The target is an SMP-30/gluconolactonase/LRE family protein from Pseudomonadota, possibly just one domain of it: MALTAQNGVVVCQTGMGLVWVHDNLGRPVAVVRSPKGLGTTNCAFGGKELRTLFITESDTGTILKVEFPPELNISGHPMYSGYRGH

The starting design is a 93-residue minibinder: ASLKRLSDETFFDEIENHAEHVVKRAKDGDDDDKKKGKFMMKNLIRMASNHLKILKKEKNGKKSSSFKKGIKILKKLKSLYNKYFEDDDDDSS

Backbone model:
């Protein structure tokens, strides 16, 4: 689970290969779909402006990523986003 | 990975689509696949129910087209759950 800068939550749906993005009212506003494995287990924001969501996929042993374009207004919460590798 | 923006109606369409795939996998699967499908269907029902609670509190509430669509889809999910995932394995033998 990850938090957005807009006080929303990002929840991995393990077994379906999905990650759901919610706004501050709990509304589902976006969905991310794994291209292959269904074991979406955890996620965290990182990258430029915290607009990259990194997702662990346990069935294939990979790390997925997705870029949120600025117009969606979805980015990681600065207090809780942990990836600093760039 | 692919990203899709959701509206209230497209959220319910996604829920319905995933429920249909869950049923298909469970119909063709073993007992483990059926147990996984049951869990996934319960989660989809919970997500649809939670979103309907949010929509109920908004302007036009229960009269909105999105709420009415969500009710139809929630009913379909519960029907599918009862048809394919309600079992008698708790029966006394």
């Amino acid at each position: 689970m990850a938090l957005t800068a807009q006080n929303g939550v990002v929840v991995c749906q393990t077994g379906m290969g999905l990650v759901w993005v919610h706004d501050n009212l709990g509304r589902p506003v976006a969905v991310v779909r794994s291209p292959k494995g269904l074991g979406t287990t955890n996620c965290a924001f990182g990258g430029k402006e915290l607009r990259t969501l990194f997702i662990t996929e346990s069935d294939t042993g990979t790390i997925l990523k997705v870029e949120f374009p600025p117009e969606l207004n979805i980015s990681g919460h600065p207090m809780y986003s942990g990836y600093r590798g760039h | 990975a692919s990203l899709k923006r959701l509206s209230d109606e497209t959220f319910f369409d996604e829920i319905e689509n995933h429920a249909e795939h869950v049923v298909k996998r469970a119909k063709d699967g073993d007992d483990d696949d059926k147990k996984k499908g049951k869990f996934m269907m319960k989660n989809l029902i919970r997500m649809a129910s939670n979103h309907l609670k949010i929509l109920k509190k908004e302007k036009n509430g229960k009269k909105s087209s999105s709420f009415k669509k969500g009710i139809k889809i929630l009913k379909k999910l519960k029907s599918l759950y009862n048809k394919y995932f309600e079992d008698d394995d708790d029966d006394s033998s």

The binder's first strand pairs with the target's V29 to R33 strand, while two binder helices cover target M16, L18, W20, R27 and P28. All structures and outcomes here are computed, not measured, with each effect judged by comparing modelled interfaces. Each candidate modifies the best design so far and is compared with it.

## Candidate 1

What happens with S to Y at position 2, I to Y at 54 and L to D at 55? Binder S2 pairs backbones with target R33, I54 rests on target G26 and R27, and L55 grazes that arginine.

Prediction: Strongly disfavored, with no reliable binding pose. Crowding or the added charge could be responsible.

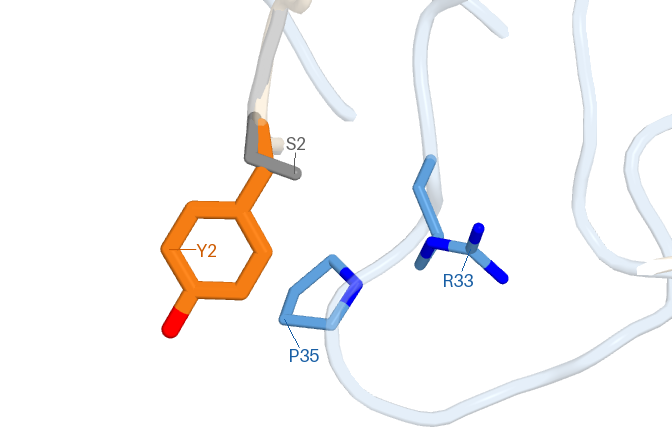
S to Y at position 2 near target R33 and P35, with the old side chain gray, the new orange and target residues blue. Throughout, dashed lines are the polar contacts of just the one model drawn; a bond that most other predictions lack is treated as absent in the text.

## Candidate 2

How about F to N at position 11, E to L at 14 and R to L at 25? Binder F11 covers target W20 and P28, E14 forms a salt bridge with target R33, and R25 brushes target L38.

Prediction: Expected to hurt badly. The binder's placement becomes uncertain, perhaps because aromatic packing and a charge pair disappear together.

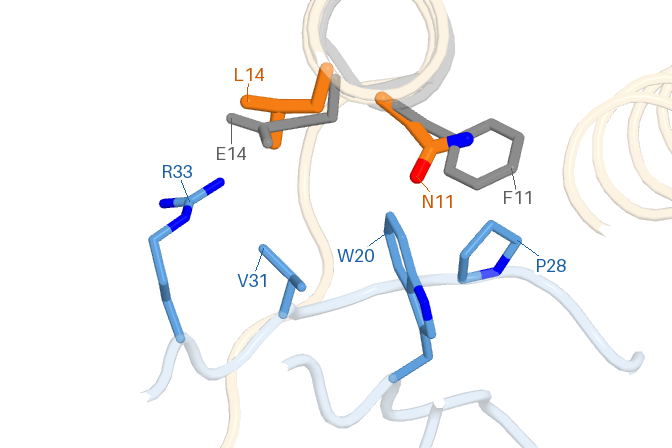
F to N at position 11 and E to L at 14, overlaid on the earlier pose, near target W20, P28 and R33.

## Candidate 3

What if the same two residues, beside target W20, P28 and R33, change from F to L at position 11 and E to P at 14?

Prediction: Computed binding is far weaker, and no dependable pose emerges. Proline lacks a backbone hydrogen-bond donor and may disrupt the first helix.

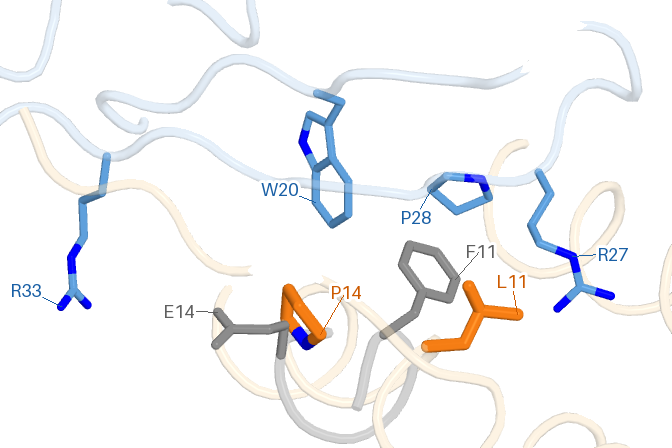
F to L at position 11 and E to P at 14, near target W20, P28 and R33.

## Candidate 4

What follows from L to G at position 3, R to A at 25 and M to G at 40? Binder L3 touches target F68, R25 skims target L38, and M40 lies against target G15 and M16.

Prediction: Heavily disfavored, without a trustworthy pose. The glycines remove packing and may loosen the backbone.

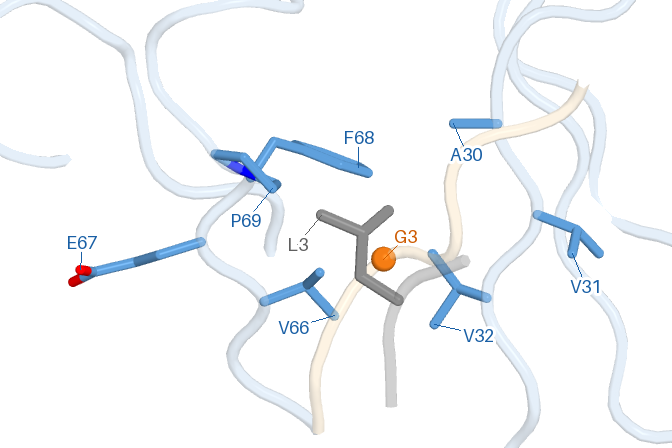
L to G at position 3, near target V32, V66 and F68.

## Candidate 5

And R to P at position 5, E to G at 14 and M to E at 40? The originals meet target L72, R33 and the G15–M16 loop, respectively.

Prediction: Modelled binding is much weaker, and the pose is unresolved. Proline may distort the strand, while glutamate seems poorly suited to a nonpolar patch.

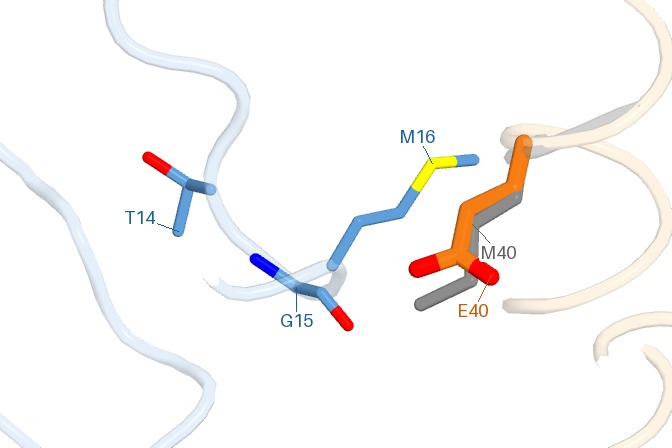
M to E at position 40, overlaid on the earlier pose, near target G15 and M16.

## Candidate 6

What do E to D at position 14 and H to S at 18 do? Both original residues make polar contacts with target R33, and the histidine also touches target L18.

Prediction: They are expected to hurt. Both replacements hardly reach the target and lose its R33, probably because they are too short.

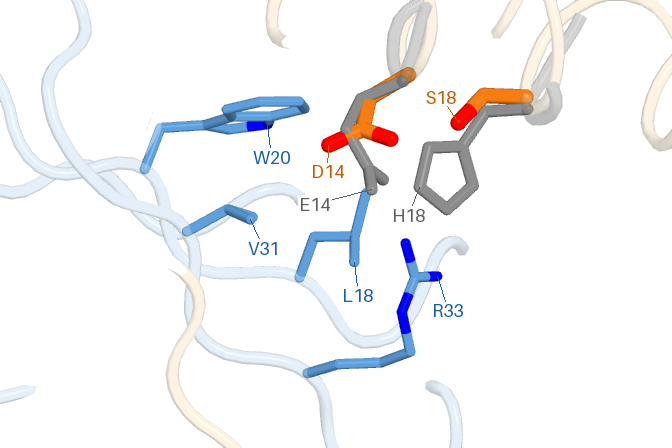
E to D at position 14 and H to S at 18, near target L18, W20 and R33.

## Candidate 7

How do V to T at position 22 and L to F at 44 fare? Binder V22 grazes target M16, and binder L44 sits against it.

Prediction: Computed binding is about unchanged. Both contacts persist, and losing the polar links from binder E14 and H18 to target R33 brings no clear net cost.

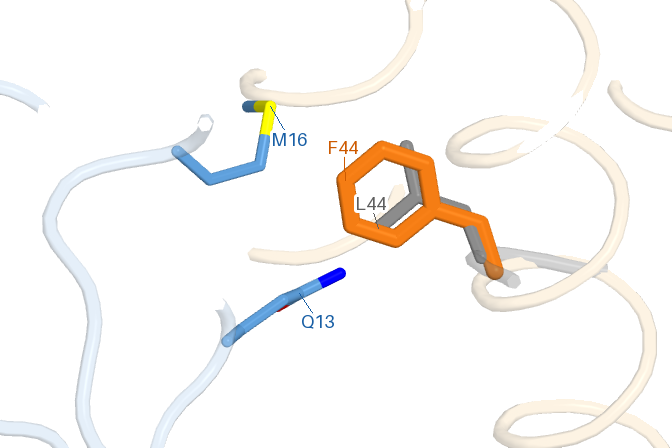
L to F at position 44, near target Q13 and M16.

## Candidate 8

What about L to F at position 3 and N to P at 43? Binder L3 meets target F68, while N43 only brushes target Q13.

Prediction: The calculation has no real preference. Binder F3 spreads across target V32, V66, F68, P69 and L72, but binder L44 leaves target M16. A helix proline may offset any gain.

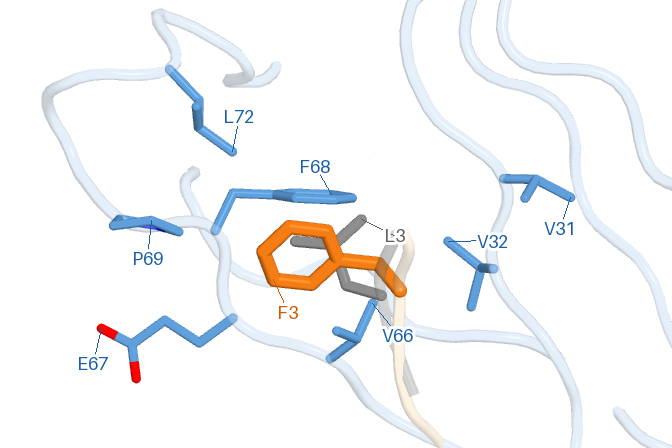
L to F at position 3, near target V32, V66, F68 and L72.

## Candidate 9

What comes of R to I at position 5 and F to Y at 11? Binder R5 leans on target L72, and F11 on target W20 and P28.

Prediction: Disfavored by the calculation. Those contacts survive, and although binder I54 slips off target G26, the cause is unclear.

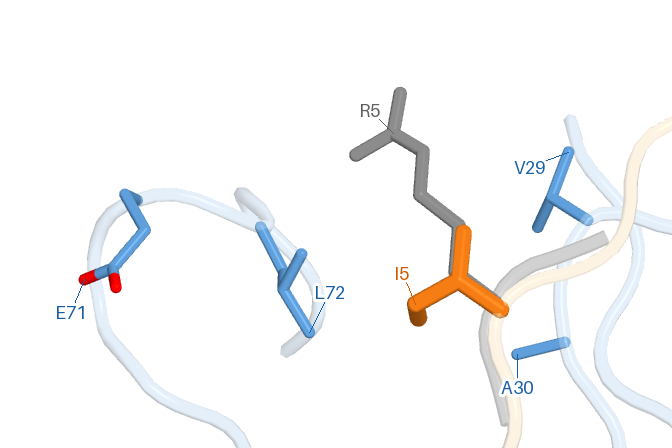
R to I at position 5, near target E71 and L72.

## Candidate 10

What happens with K to V at position 4 and M to Y at 40? Binder K4 pairs backbones with target V31, and M40 covers target G15 and M16.

Prediction: Favored, so both changes carry forward. Binder V4 keeps the pairing and adds packing against target R33, while Y40 retains methionine's partners. Binder E14 gains target V31, and H18 gains target M16 but loses its hydrogen bond to target R33. Valine suits strands and tyrosine offers a broad face, so either could contribute.

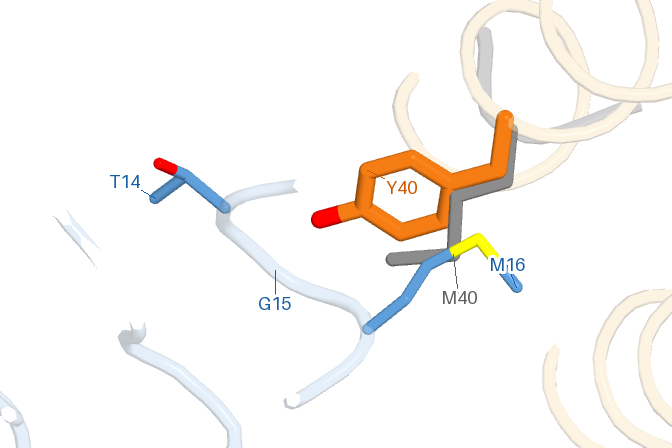
M to Y at position 40, near target T14, G15 and M16.

## Candidate 11

How about R to L at position 5, H to F at 51 and K to T at 62? Binder R5 touches target L72, H51 meets target R27 and P28, and K62 has no lasting target partner.

Prediction: Modelled binding is weaker. The contacts stay the same and offer no explanation.

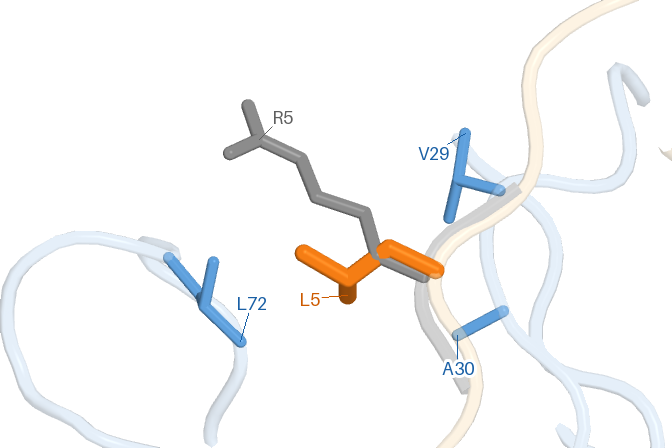
R to L at position 5, near target V29, A30 and L72.

## Candidate 12

What do A to Y at position 26, N to Q at 43 and H to L at 51 bring? Binder A26 makes no consistent target contact, N43 skims target Q13, and H51 lies on target R27 and P28.

Prediction: They are expected to help, and all are kept. Binder Q43 hydrogen-bonds to target Q13, plausibly thanks to its longer reach. Binder L51 gives target P28 a nonpolar partner, Y26 stays unengaged, and V4 loses target R33. No single change can take the credit.

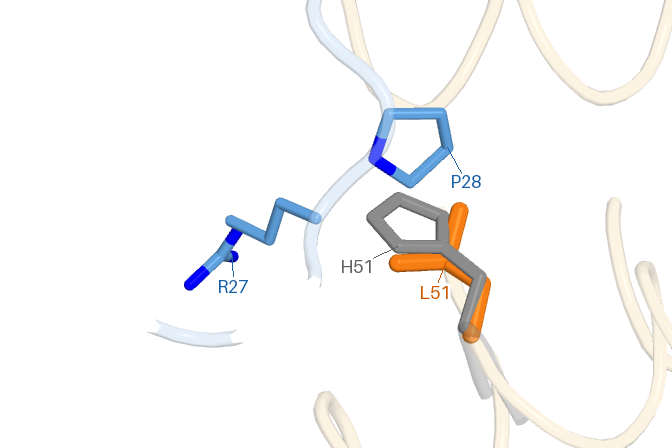
H to L at position 51, near target R27 and P28.

## Candidate 13

What about R to L at position 5 with L to F at 51? These residues currently touch target L72 and P28, respectively.

Prediction: The calculation disfavors the pair. Both contacts remain, and binder F51 reaches target R27 as binder I54 loses it. The ring may compete for space, though losing arginine could also matter.

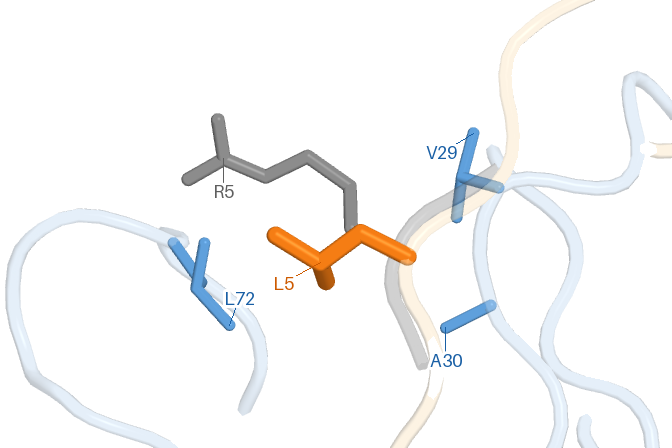
R to L at position 5, beside target A30 and L72.

## Candidate 14

How do L to F at position 6, D to N at 13 and I to V at 73 fare? Binder L6 nestles among target W20 and P28 through V31, bonding to the target's V29 backbone. The others lack stable target contacts.

Prediction: Computed binding is far weaker. Binder F6 keeps leucine's partners, but L3 loses target V66 and E14 loses target W20 and V31. The larger ring may displace its neighbors.

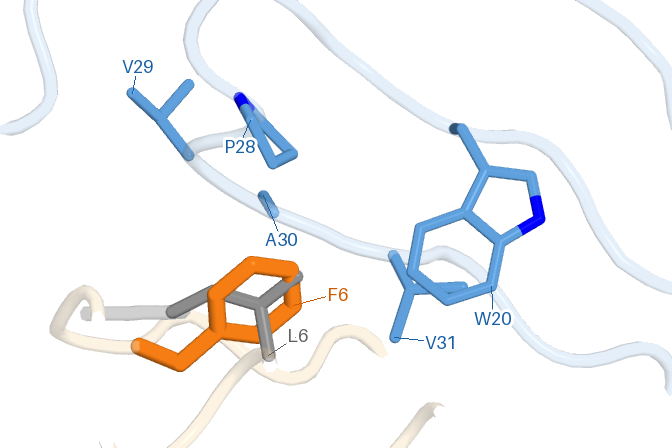
L to F at position 6, near target W20, P28 and V31.

## Candidate 15

What if L to F at position 6 accompanies L to F at 51? Both leucines touch target P28, the first within the patch around target W20.

Prediction: Strongly disfavored. Binder F6 holds its contacts and F51 adds target R27, yet binder L3 again leaves target V66, suggesting a shifted strand.

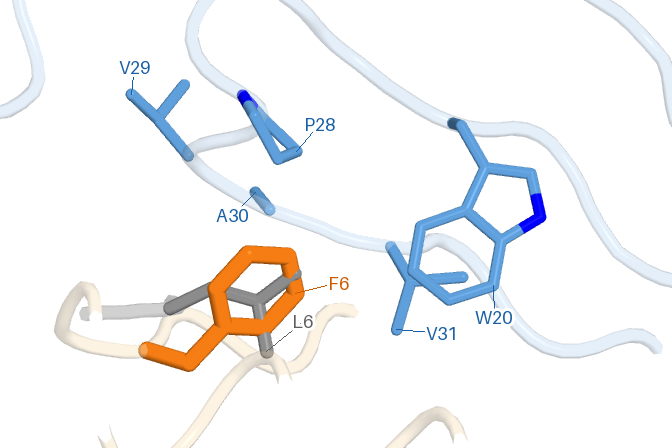
L to F at position 6, beside target W20 and P28 through V31.

## Candidate 16

What follows from D to P at position 8 and H to L at 18? Binder D8 forms a salt bridge with target R27, and H18 contacts target M16 and L18.

Prediction: This is expected to hurt. The bridge vanishes, the new leucine trades target M16 for W20, and binder E14, I15 and V22 lose packing. The first helix may sit less snugly.

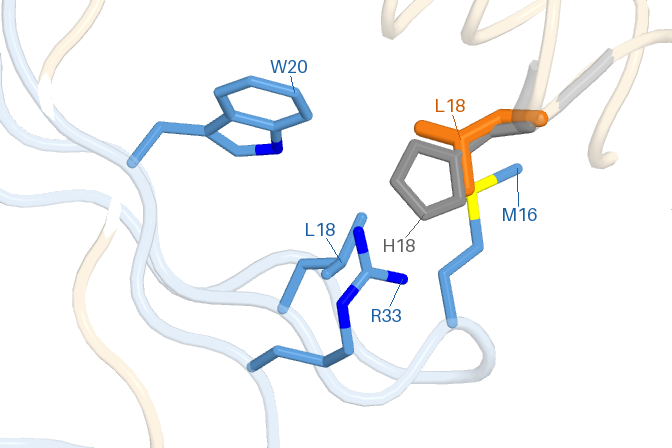
H to L at position 18, near target M16, L18 and W20.

## Candidate 17

And L to F at position 6 with E to Y at 14? Both originals touch target W20 and V31, and the glutamate also pairs with target R33.

Prediction: Modelled binding is much weaker. Binder Y14 keeps the packing without the salt bridge, F6 loses target P28, and L3 loses target V66. Phenylalanine at 6 is the recurring suspect, though it is never tested alone.

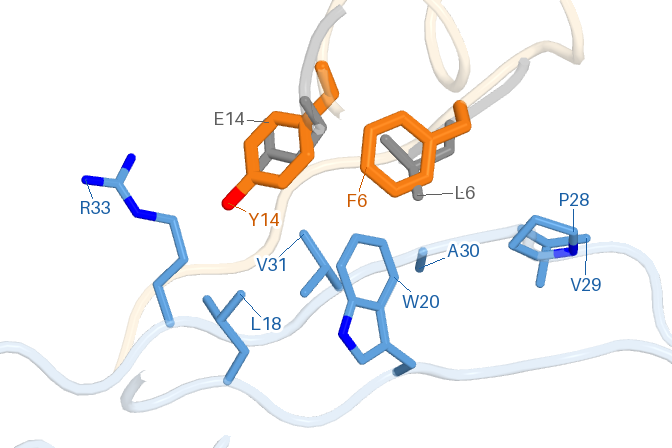
L to F at position 6 and E to Y at 14, near target W20, V31 and R33.

## The resulting design

Candidate 12 is the overall best, with far stronger predicted binding than the start. It carries K to V at position 4, A to Y at 26, M to Y at 40, N to Q at 43 and H to L at 51.

Its sequence is: ASLVRLSDETFFDEIENHAEHVVKRYKDGDDDDKKKGKFYMKQLIRMASNLLKILKKEKNGKKSSSFKKGIKILKKLKSLYNKYFEDDDDDSS

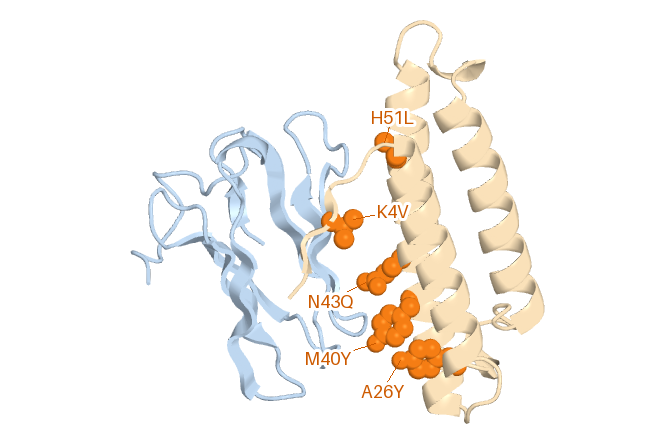
The final complex, with the target pale blue, the binder pale orange and changed side chains as orange spheres.

## What this target wants

The predictions favor a binder whose positions 2, 4 and 6 pair backbones with target R33, V31 and V29. Nonpolar binder residues L6, F11, I15 and M47 surround target W20. Acidic side chains meet the arginines: binder D8 and E58 at target R27, and binder E14 at target R33.

Because changes come in groups, individual preferences remain inferences. The favored combination has strand-friendly valine at 4, tyrosine at 40 over target M16, glutamine at 43 reaching target Q13, and leucine at 51 against target P28.

The calculations argue against phenylalanine at 6 or 51, replacing binder R5 or F11, shortening 14 and 18 together, and putting proline or glycine in the first strand or helix. They appear to reward side chains that fit without disturbing their neighbors.